# Two Helices on a Ferredoxin-Type Domain: A Study in Side-Chain Choice

## The starting design and its seat

The target is a 4Fe-4S ferredoxin-type domain-containing protein from Oscillospiraceae, a kind of domain whose cysteines typically hold iron-sulfur clusters. Every structure and every outcome described here was computed; none was measured in a laboratory.

Target sequence: MRTKTVEPITAEKLAGCGRCQKCSRGCPGHIDIPAMLEIYCKFQTGEKAALRPIKDFQKQGLPIYCIECGACTDHCPRHFDVRAAVKELAIQSMMQ

The binder is a minibinder of 80 residues.

Starting design: SMSKSELIAIYLLVLELARIARKAKGKKLRLILLILEILLELVKQNKENPEKAEMLKDAIEIVIKRVEEKIKEEEEEEEN

This is the structural model for those sequences.
Amino acid sequence: MRTKTVEPITAEKLAGCGRCQKCSRGCPGHIDIPAMLEIYCKFQTGEKAALRPIKDFQKQGLPIYCIECGACTDHCPRHFDVRAAVKELAIQSMMQ
Amino acid sequence: SMSKSELIAIYLLVLELARIARKAKGKKLRLILLILEILLELVKQNKENPEKAEMLKDAIEIVIKRVEEKIKEEEEEEEN
């Protein structure tokens, strides 16, 4: 099966995030999306330990709670495509 | 019991069911709910990776809730 061609969100792109939380407020899984994007960016540099803080979000919303509804991208003023990042974090957290 | 890889496969299946459910109506939507409930029970019975199974259980319940809400909305539309 062909892998999805989605450009990773980088620290450079994330610097444009104003942390308005519109993405997180509409999330059915209650995911703190800006926090997950920071974790994702660190993980993309090869830092496996970047995933450790994910478990601390169990009372709020884990990446695996994402249902890929797309509301986060739709409500983001910058329209970051965060779904692929959150999905990868969900898979990686299952592998840990 | 299911391995981490099998749990991940179930997670991916749940995501596809959620995607399909967003466009589904009527009997198709109810079939998706039944499948989700079966997957939930399979995950609940998993002993091998209990922490991961608990995470997946919670994720499936979120999808089930959304599908149940959609069914309820559909039933209200039919009554009016």

It met the target through its helices 1 and 3. On helix 1, K4, L7 and I8 lay along the target's C-terminal helix, touching I91, M94 and M95. Y11 reached I64 and A90, L15 covered I67, E68 and K87, and the side chain of R22 hydrogen-bonded to the backbone of I67 and E68.

On helix 3, K52 touched M94 and hydrogen-bonded to the backbone of S93. M55, L56 and A59 gathered around I64, with M55 also on L62 and A59 also on Y65. D58 hydrogen-bonded to Y65, I62 lay against the same tyrosine, and R66 touched P28 and I67. The surface was thus largely greasy, with polar contacts at several points.

## The target's C-terminal helix and the Q58 edge

The first design carried L7S + K52Y, on helices 1 and 3. It was a large predicted loss, and the starting design remained the working design. L7 had touched M94, and K52 had combined contact to M94 with its hydrogen bond to the S93 backbone. The variant had no reliable modelled placement, so its new contacts cannot be read. One plausible factor is that serine, small and polar, offers M94 less greasy surface than leucine.

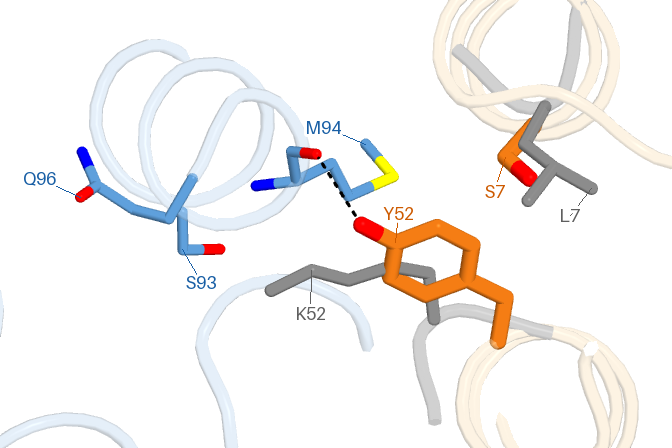
Close-up of L7S and K52Y, with old side chains in gray, new ones in orange, and the target's S93, M94 and Q96 in blue. Throughout, dashed lines are the polar contacts of just the one model drawn; the description keeps to bonds found in a majority of the models.

The next design combined K47R + E51K + M55D + E61K, one substitution in a loop and three on helix 3. It brought a predicted gain, and all four were carried forward. R47 and K61 made no steady target contact, K51 came only marginally near Q58, and D55 kept L62 but gave up I64. Elsewhere Y11 gained M94, while L7 lost its contact there and K52 its hydrogen bond to S93. These mixed changes do not explain the gain, nor do they show which substitution mattered.

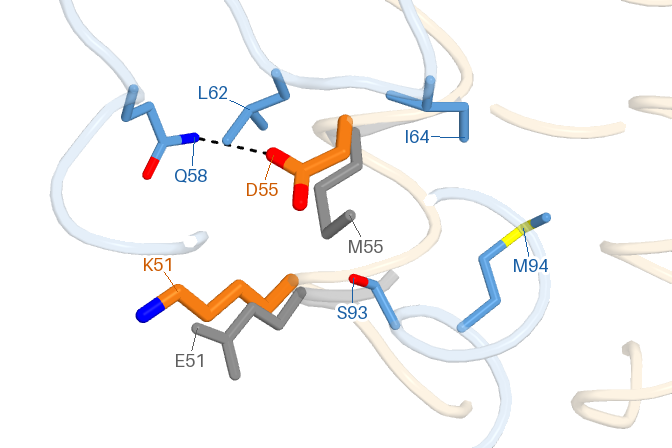
Close-up of E51K and M55D near the target's Q58, L62, I64, S93 and M94.

## Helix 3 over I64 and Y65

L56D was tested alone, at a helix 3 position where leucine lay against I64. It was a large predicted loss, and L56 stayed. No dependable pose emerged for the variant. Because nothing else changed, the loss belongs to this substitution; the likely reason is that a charged carboxylate is a poor partner for a purely greasy isoleucine.

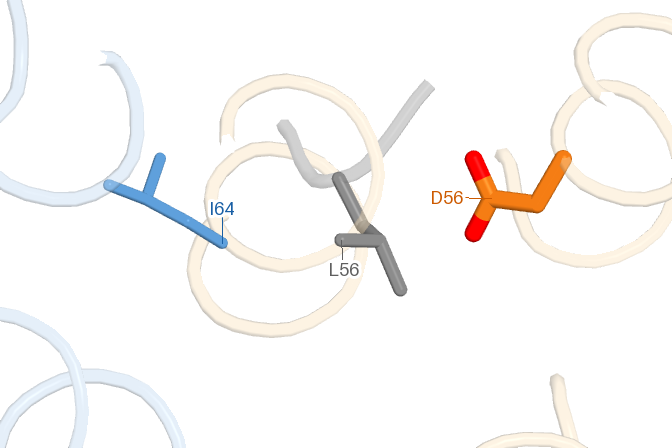
Close-up of L56D, laid onto the earlier design's pose, beside the target's I64.

D58N, also alone, changed the helix 3 residue facing Y65. Predicted affinity was higher, and N58 joined the working design. Both the hydrogen bond to Y65 and the contact with its side chain were kept. What changed was charge: asparagine is neutral where aspartate is negative, which probably suits a site beside an aromatic ring, provided the hydrogen bond survives.

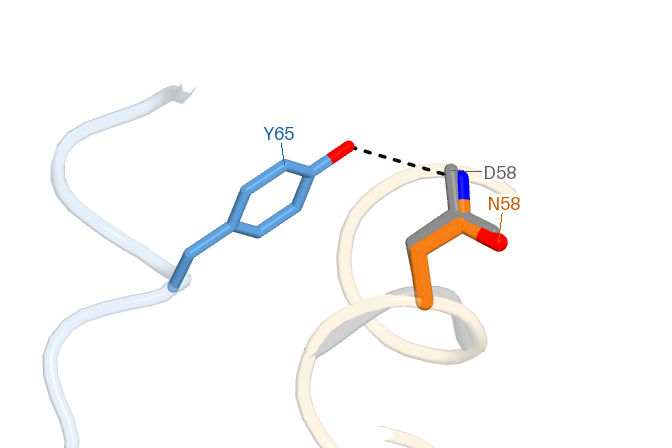
Close-up of D58N at the target's Y65.

Y11M + L12Y + D55V + N58L then altered both helices at once. Computed binding went down sharply, and the working design was unchanged. Before, Y11 had touched I64, A90, I91 and M94, L12 had grazed K87 and I91, D55 had hydrogen-bonded to Q58 while touching L62, and N58 had held Y65. The model could not settle the variant on the target. Leucine's side chain cannot hydrogen-bond to Y65 as asparagine's did, which may have contributed, but the four effects cannot be separated.

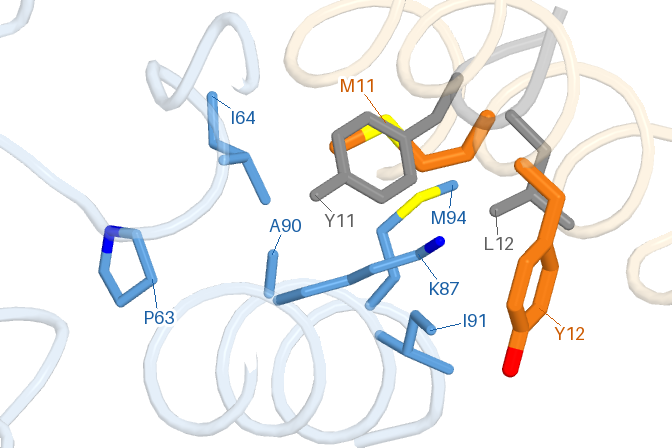
Close-up of Y11M and L12Y near the target's P63, I64, K87, A90, I91 and M94.

D55T + A59W stayed on helix 3. This too was a large predicted loss, and neither substitution was kept. D55 had bonded to Q58 and touched L62; the small A59 had rested on I64 and Y65. The variant's placement was too uncertain to read. Tryptophan's wide, rigid ring system may simply have been too large for the space alanine occupied, though D55T could share the blame.

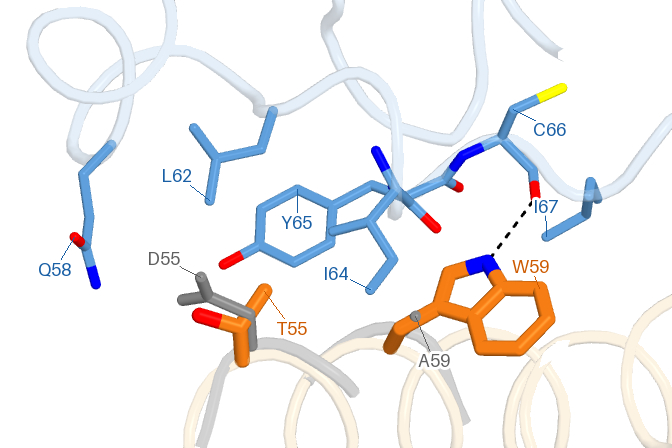
Close-up of D55T and A59W around the target's Q58, L62, I64, Y65, C66 and I67.

## Polar contacts around the rim

K4R + Y11F + K52L + D55E made four fairly conservative changes. The result was a predicted loss, and the working design stood. R4 kept M95 and added contact with M94, including a side-chain hydrogen bond to its backbone. L52 still touched M94. F11, however, lost I91, and E55 exchanged its hydrogen bond to Q58 for contact with I64 while keeping L62. The loss of polar groups at 11 and 52 may have cost more than R4 added, but no single substitution can be held responsible.

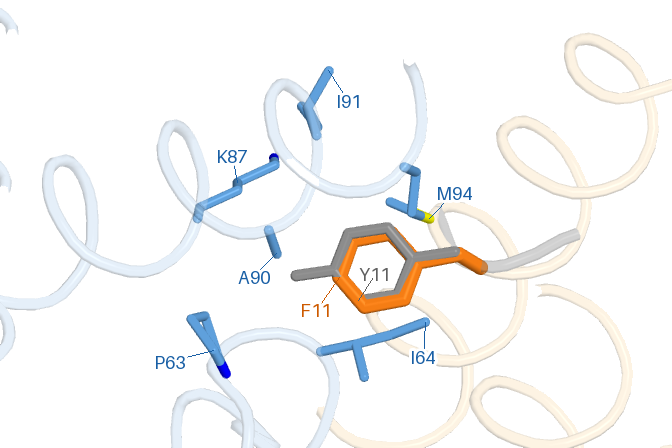
Close-up of Y11F among the target's P63, I64, K87, A90, I91 and M94.

R66H was a single change near the end of helix 3. Predicted affinity was lower, and R66 was retained. Arginine had touched both P28 and I67; histidine reached only I67. Since histidine is the shorter side chain, reduced reach is a reasonable explanation.

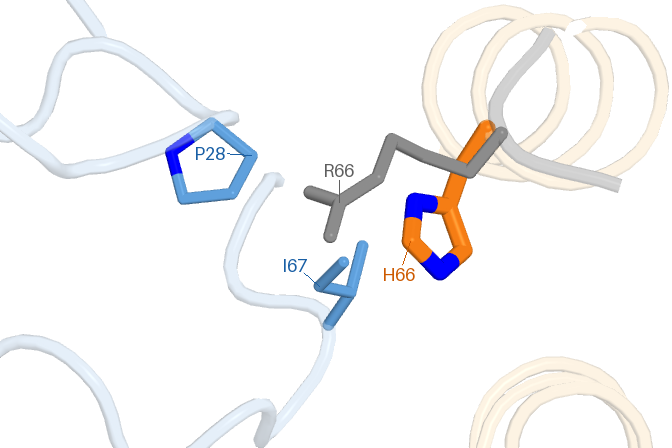
Close-up of R66H by the target's P28 and I67.

## Helix 1 and helix 3 changed together

K4R + L7R + I8V + A59W put three substitutions on helix 1 and one on helix 3. It gave a large predicted loss, and none was adopted. K4 had touched M95, L7 had only brushed M94, I8 had made fuller contact with M94, and A59 had covered I64 and Y65. No trustworthy arrangement was found for the variant. The bulk of tryptophan at 59 is again a possible cause, but three other changes came with it.

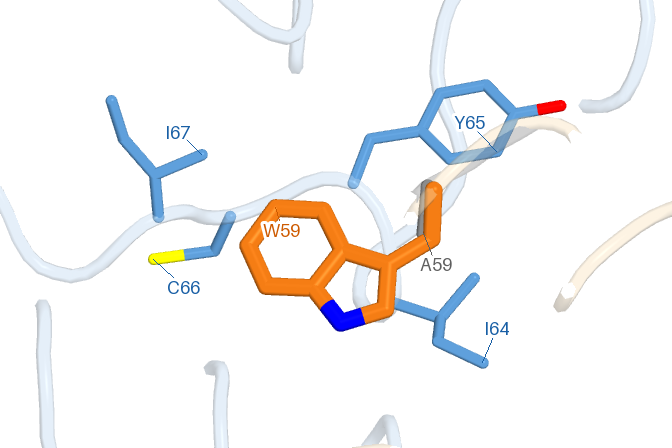
Close-up of A59W, laid onto the earlier design's pose, near the target's I64, Y65, C66 and I67.

A18S + D55V paired one change on each helix. Computed binding fell by a large margin, and A18 and D55 remained. Here the contacts could be read. S18 gained a side-chain hydrogen bond to the backbone of I67, and V55 touched I64 as well as L62. In exchange, the bond from D55 to Q58 disappeared, and Y11 lost I91 and M94. The new contacts probably did not repay the loss of greasy contact around Y11.

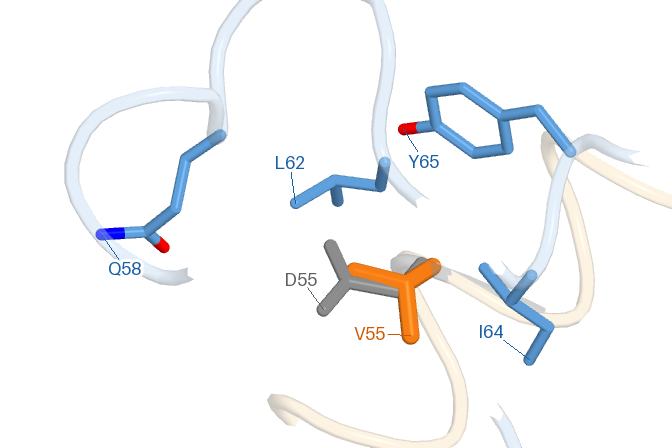
Close-up of D55V near the target's Q58, L62, I64 and Y65.

## Helix 3 from position 57 to 63

K57A + A59M + V63L changed three positions along helix 3. It produced a predicted gain, and all three entered the working design. Position 57 made no steady target contact before or after. M59 kept both I64 and Y65, L63 turned a marginal touch on I67 into firm contact, and I62 added P28. Larger greasy side chains at 59 and 63 probably covered more of this nonpolar surface; methionine is also slimmer and more flexible than tryptophan. The share due to each substitution is unknown.

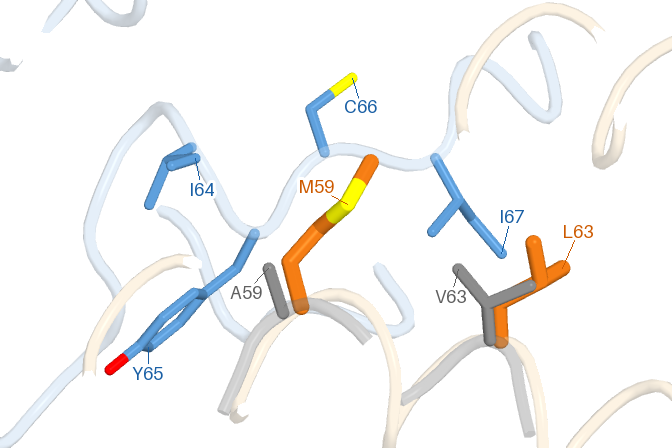
Close-up of A59M and V63L beside the target's I64, Y65, C66 and I67.

## Helix 1 from K4 to A18

K4A + Y11K + A18V + D55F placed three substitutions on helix 1 and one on helix 3. It was a large predicted loss, and the working design was untouched. K4 had touched M95 and hydrogen-bonded through its side chain to the backbone of Q96; Y11 had spanned I64, A90, I91 and M94; A18 had grazed I67; and D55 had covered L62. The variant had no pose worth interpreting. A charged lysine at 11, among mostly greasy neighbors, is a likely contributor, though not an isolated one.

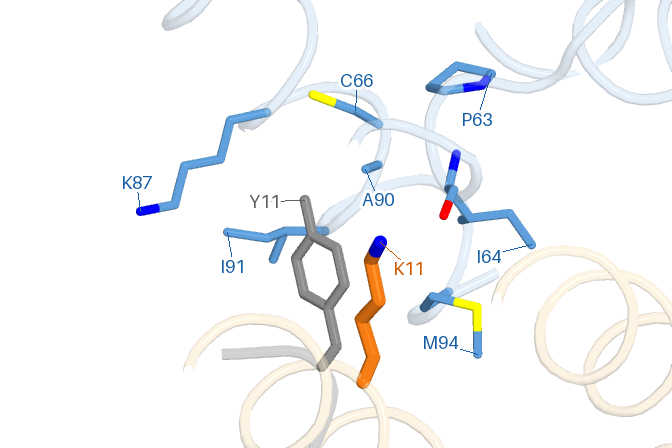
Close-up of Y11K among the target's P63, I64, C66, K87, A90, I91 and M94.

K4I + I8D + A18M worked entirely on helix 1. Predicted affinity was much lower, and all three original residues stayed. K4 had its contacts with M95 and Q96, I8 lay on M94, and A18 only skimmed I67. Again the model offered no secure placement. Aspartate would set a negative charge against the nonpolar side chain of M94, a plausible reason for part of the loss.

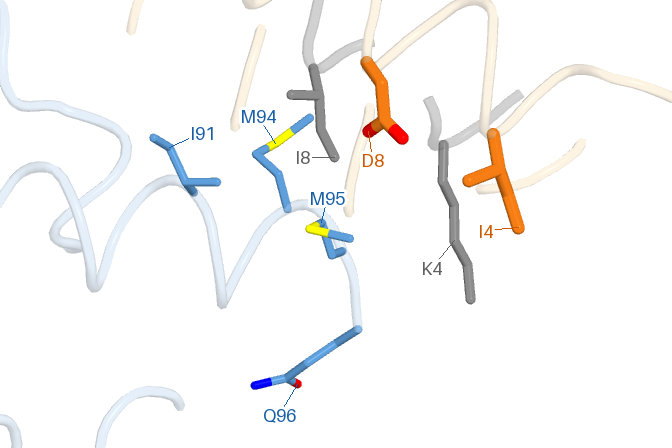
Close-up of K4I and I8D near the target's I91, M94, M95 and Q96.

L15M + D55Y touched the middle of helix 1 and the start of the helix 3 contact surface. It was a large predicted loss, and L15 and D55 were kept. M15 held E68 and K87 but lost I67, while Y55 gained I64 beside L62. K4 and K52 picked up side-chain hydrogen bonds to the backbone of M95 and of S93 and M94, respectively. Yet Y11 lost A90, L56 lost I64, and R22 lost its bond to the I67 backbone. The added polar contacts probably did not make up for the weakened greasy center.

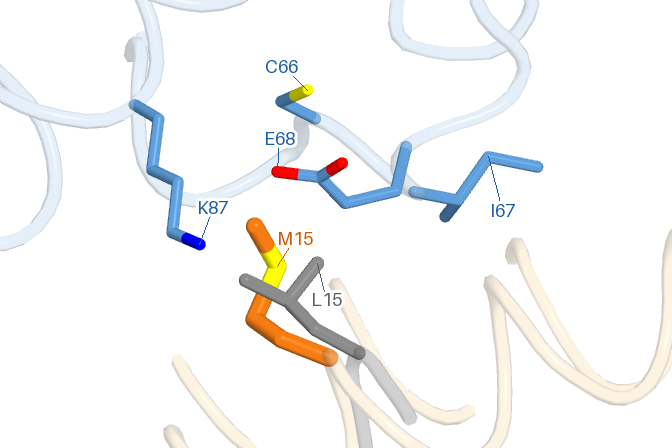
Close-up of L15M by the target's C66, I67, E68 and K87.

## The loop after helix 1 and the far end of helix 3

K25R + E69R changed a loop residue and one late in helix 3. There was a predicted gain, and both were carried forward. Neither position made steady target contact before or after. K25R preserved positive charge and E69R reversed a negative one, but the contacts do not explain the improvement.

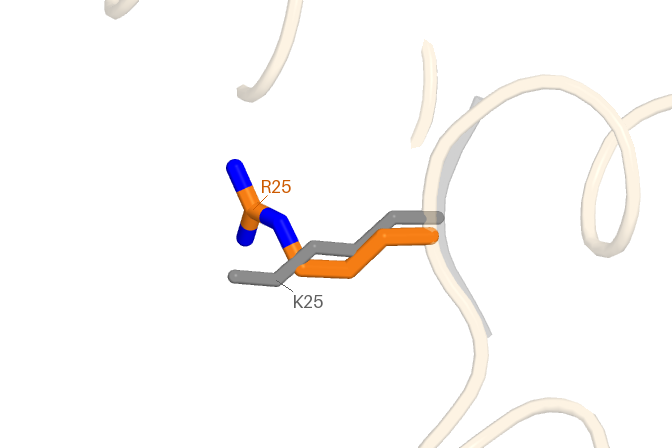
Close-up of K25R, where no target residue lies close enough to be drawn.

## The greasy center, seen from both helices

Y11I + L12G + L56I + L63F changed two positions on each helix. Computed binding dropped by a large margin, and the working design stayed as it was. Y11 had spanned I64, A90, I91 and M94, L12 had skimmed K87 and I91, L56 had met I64, and L63 had met I67. The variant could not be placed with any assurance. Isoleucine is smaller than tyrosine and has no aromatic ring, so it may have covered those four residues less well; the other changes may also have mattered.

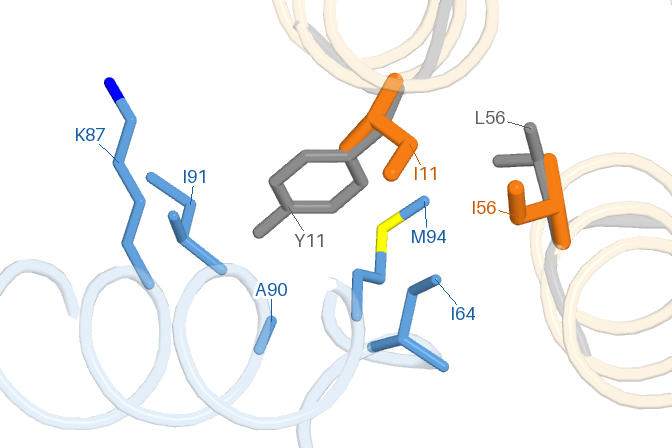
Close-up of Y11I and L56I, laid onto the earlier design's pose, near the target's I64, K87, A90, I91 and M94.

## The best design

The best design was the one reached with K25R + E69R, a large predicted gain over the starting design.

Best design: SMSKSELIAIYLLVLELARIARKARGKKLRLILLILEILLELVKQNRENPKKAEDLANMIKILIKRVERKIKEEEEEEEN

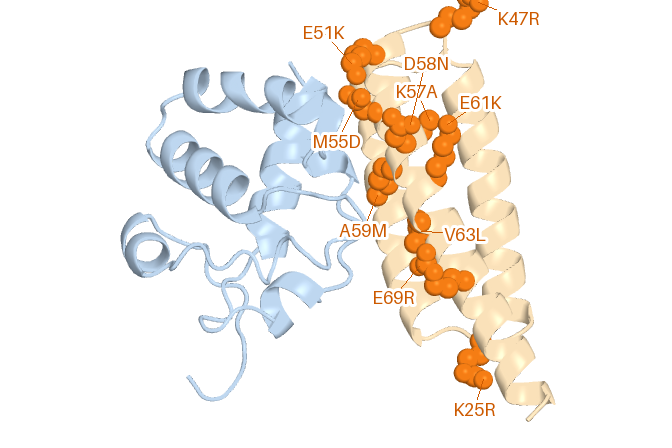
The whole complex, with the target in pale blue, the binder in pale orange, and side chains that differ from the start shown as orange spheres.

## What this target wants from a binder

The predictions favor a greasy center with selected polar contacts around it. On helix 1, I8 meets M94, Y11 spans I64, A90, I91 and M94, and L15 covers I67, E68 and K87. Methionine, phenylalanine, lysine and isoleucine at 11 all appeared in losing designs, always with other changes, so keeping tyrosine is prudent rather than proven.

On helix 3, L56 should stay nonpolar: aspartate there was a large predicted loss on its own. Position 59 seems to suit methionine, and 63 leucine, against I64, Y65 and I67. Tryptophan at 59 and phenylalanine at 63 appeared only in losing combinations, a caution against excess bulk.

Polar side chains need matching partners. N58 is the clearest case, since a neutral side chain that kept its hydrogen bond to Y65 was predicted to beat a charged one. R66 was favored over histidine, also in isolation. K4 and R22 reach backbone groups of Q96 and of I67 and E68, and are worth keeping, though R22 was never varied. Aspartate at 55 came in with a gain, and every later replacement fell in a losing design, but its own effect was never isolated.

Above all, the predictions advise against placing charge on the greasy center, and against counting contacts alone: some losing designs gained hydrogen bonds, and one gain came from positions that touched nothing on the target.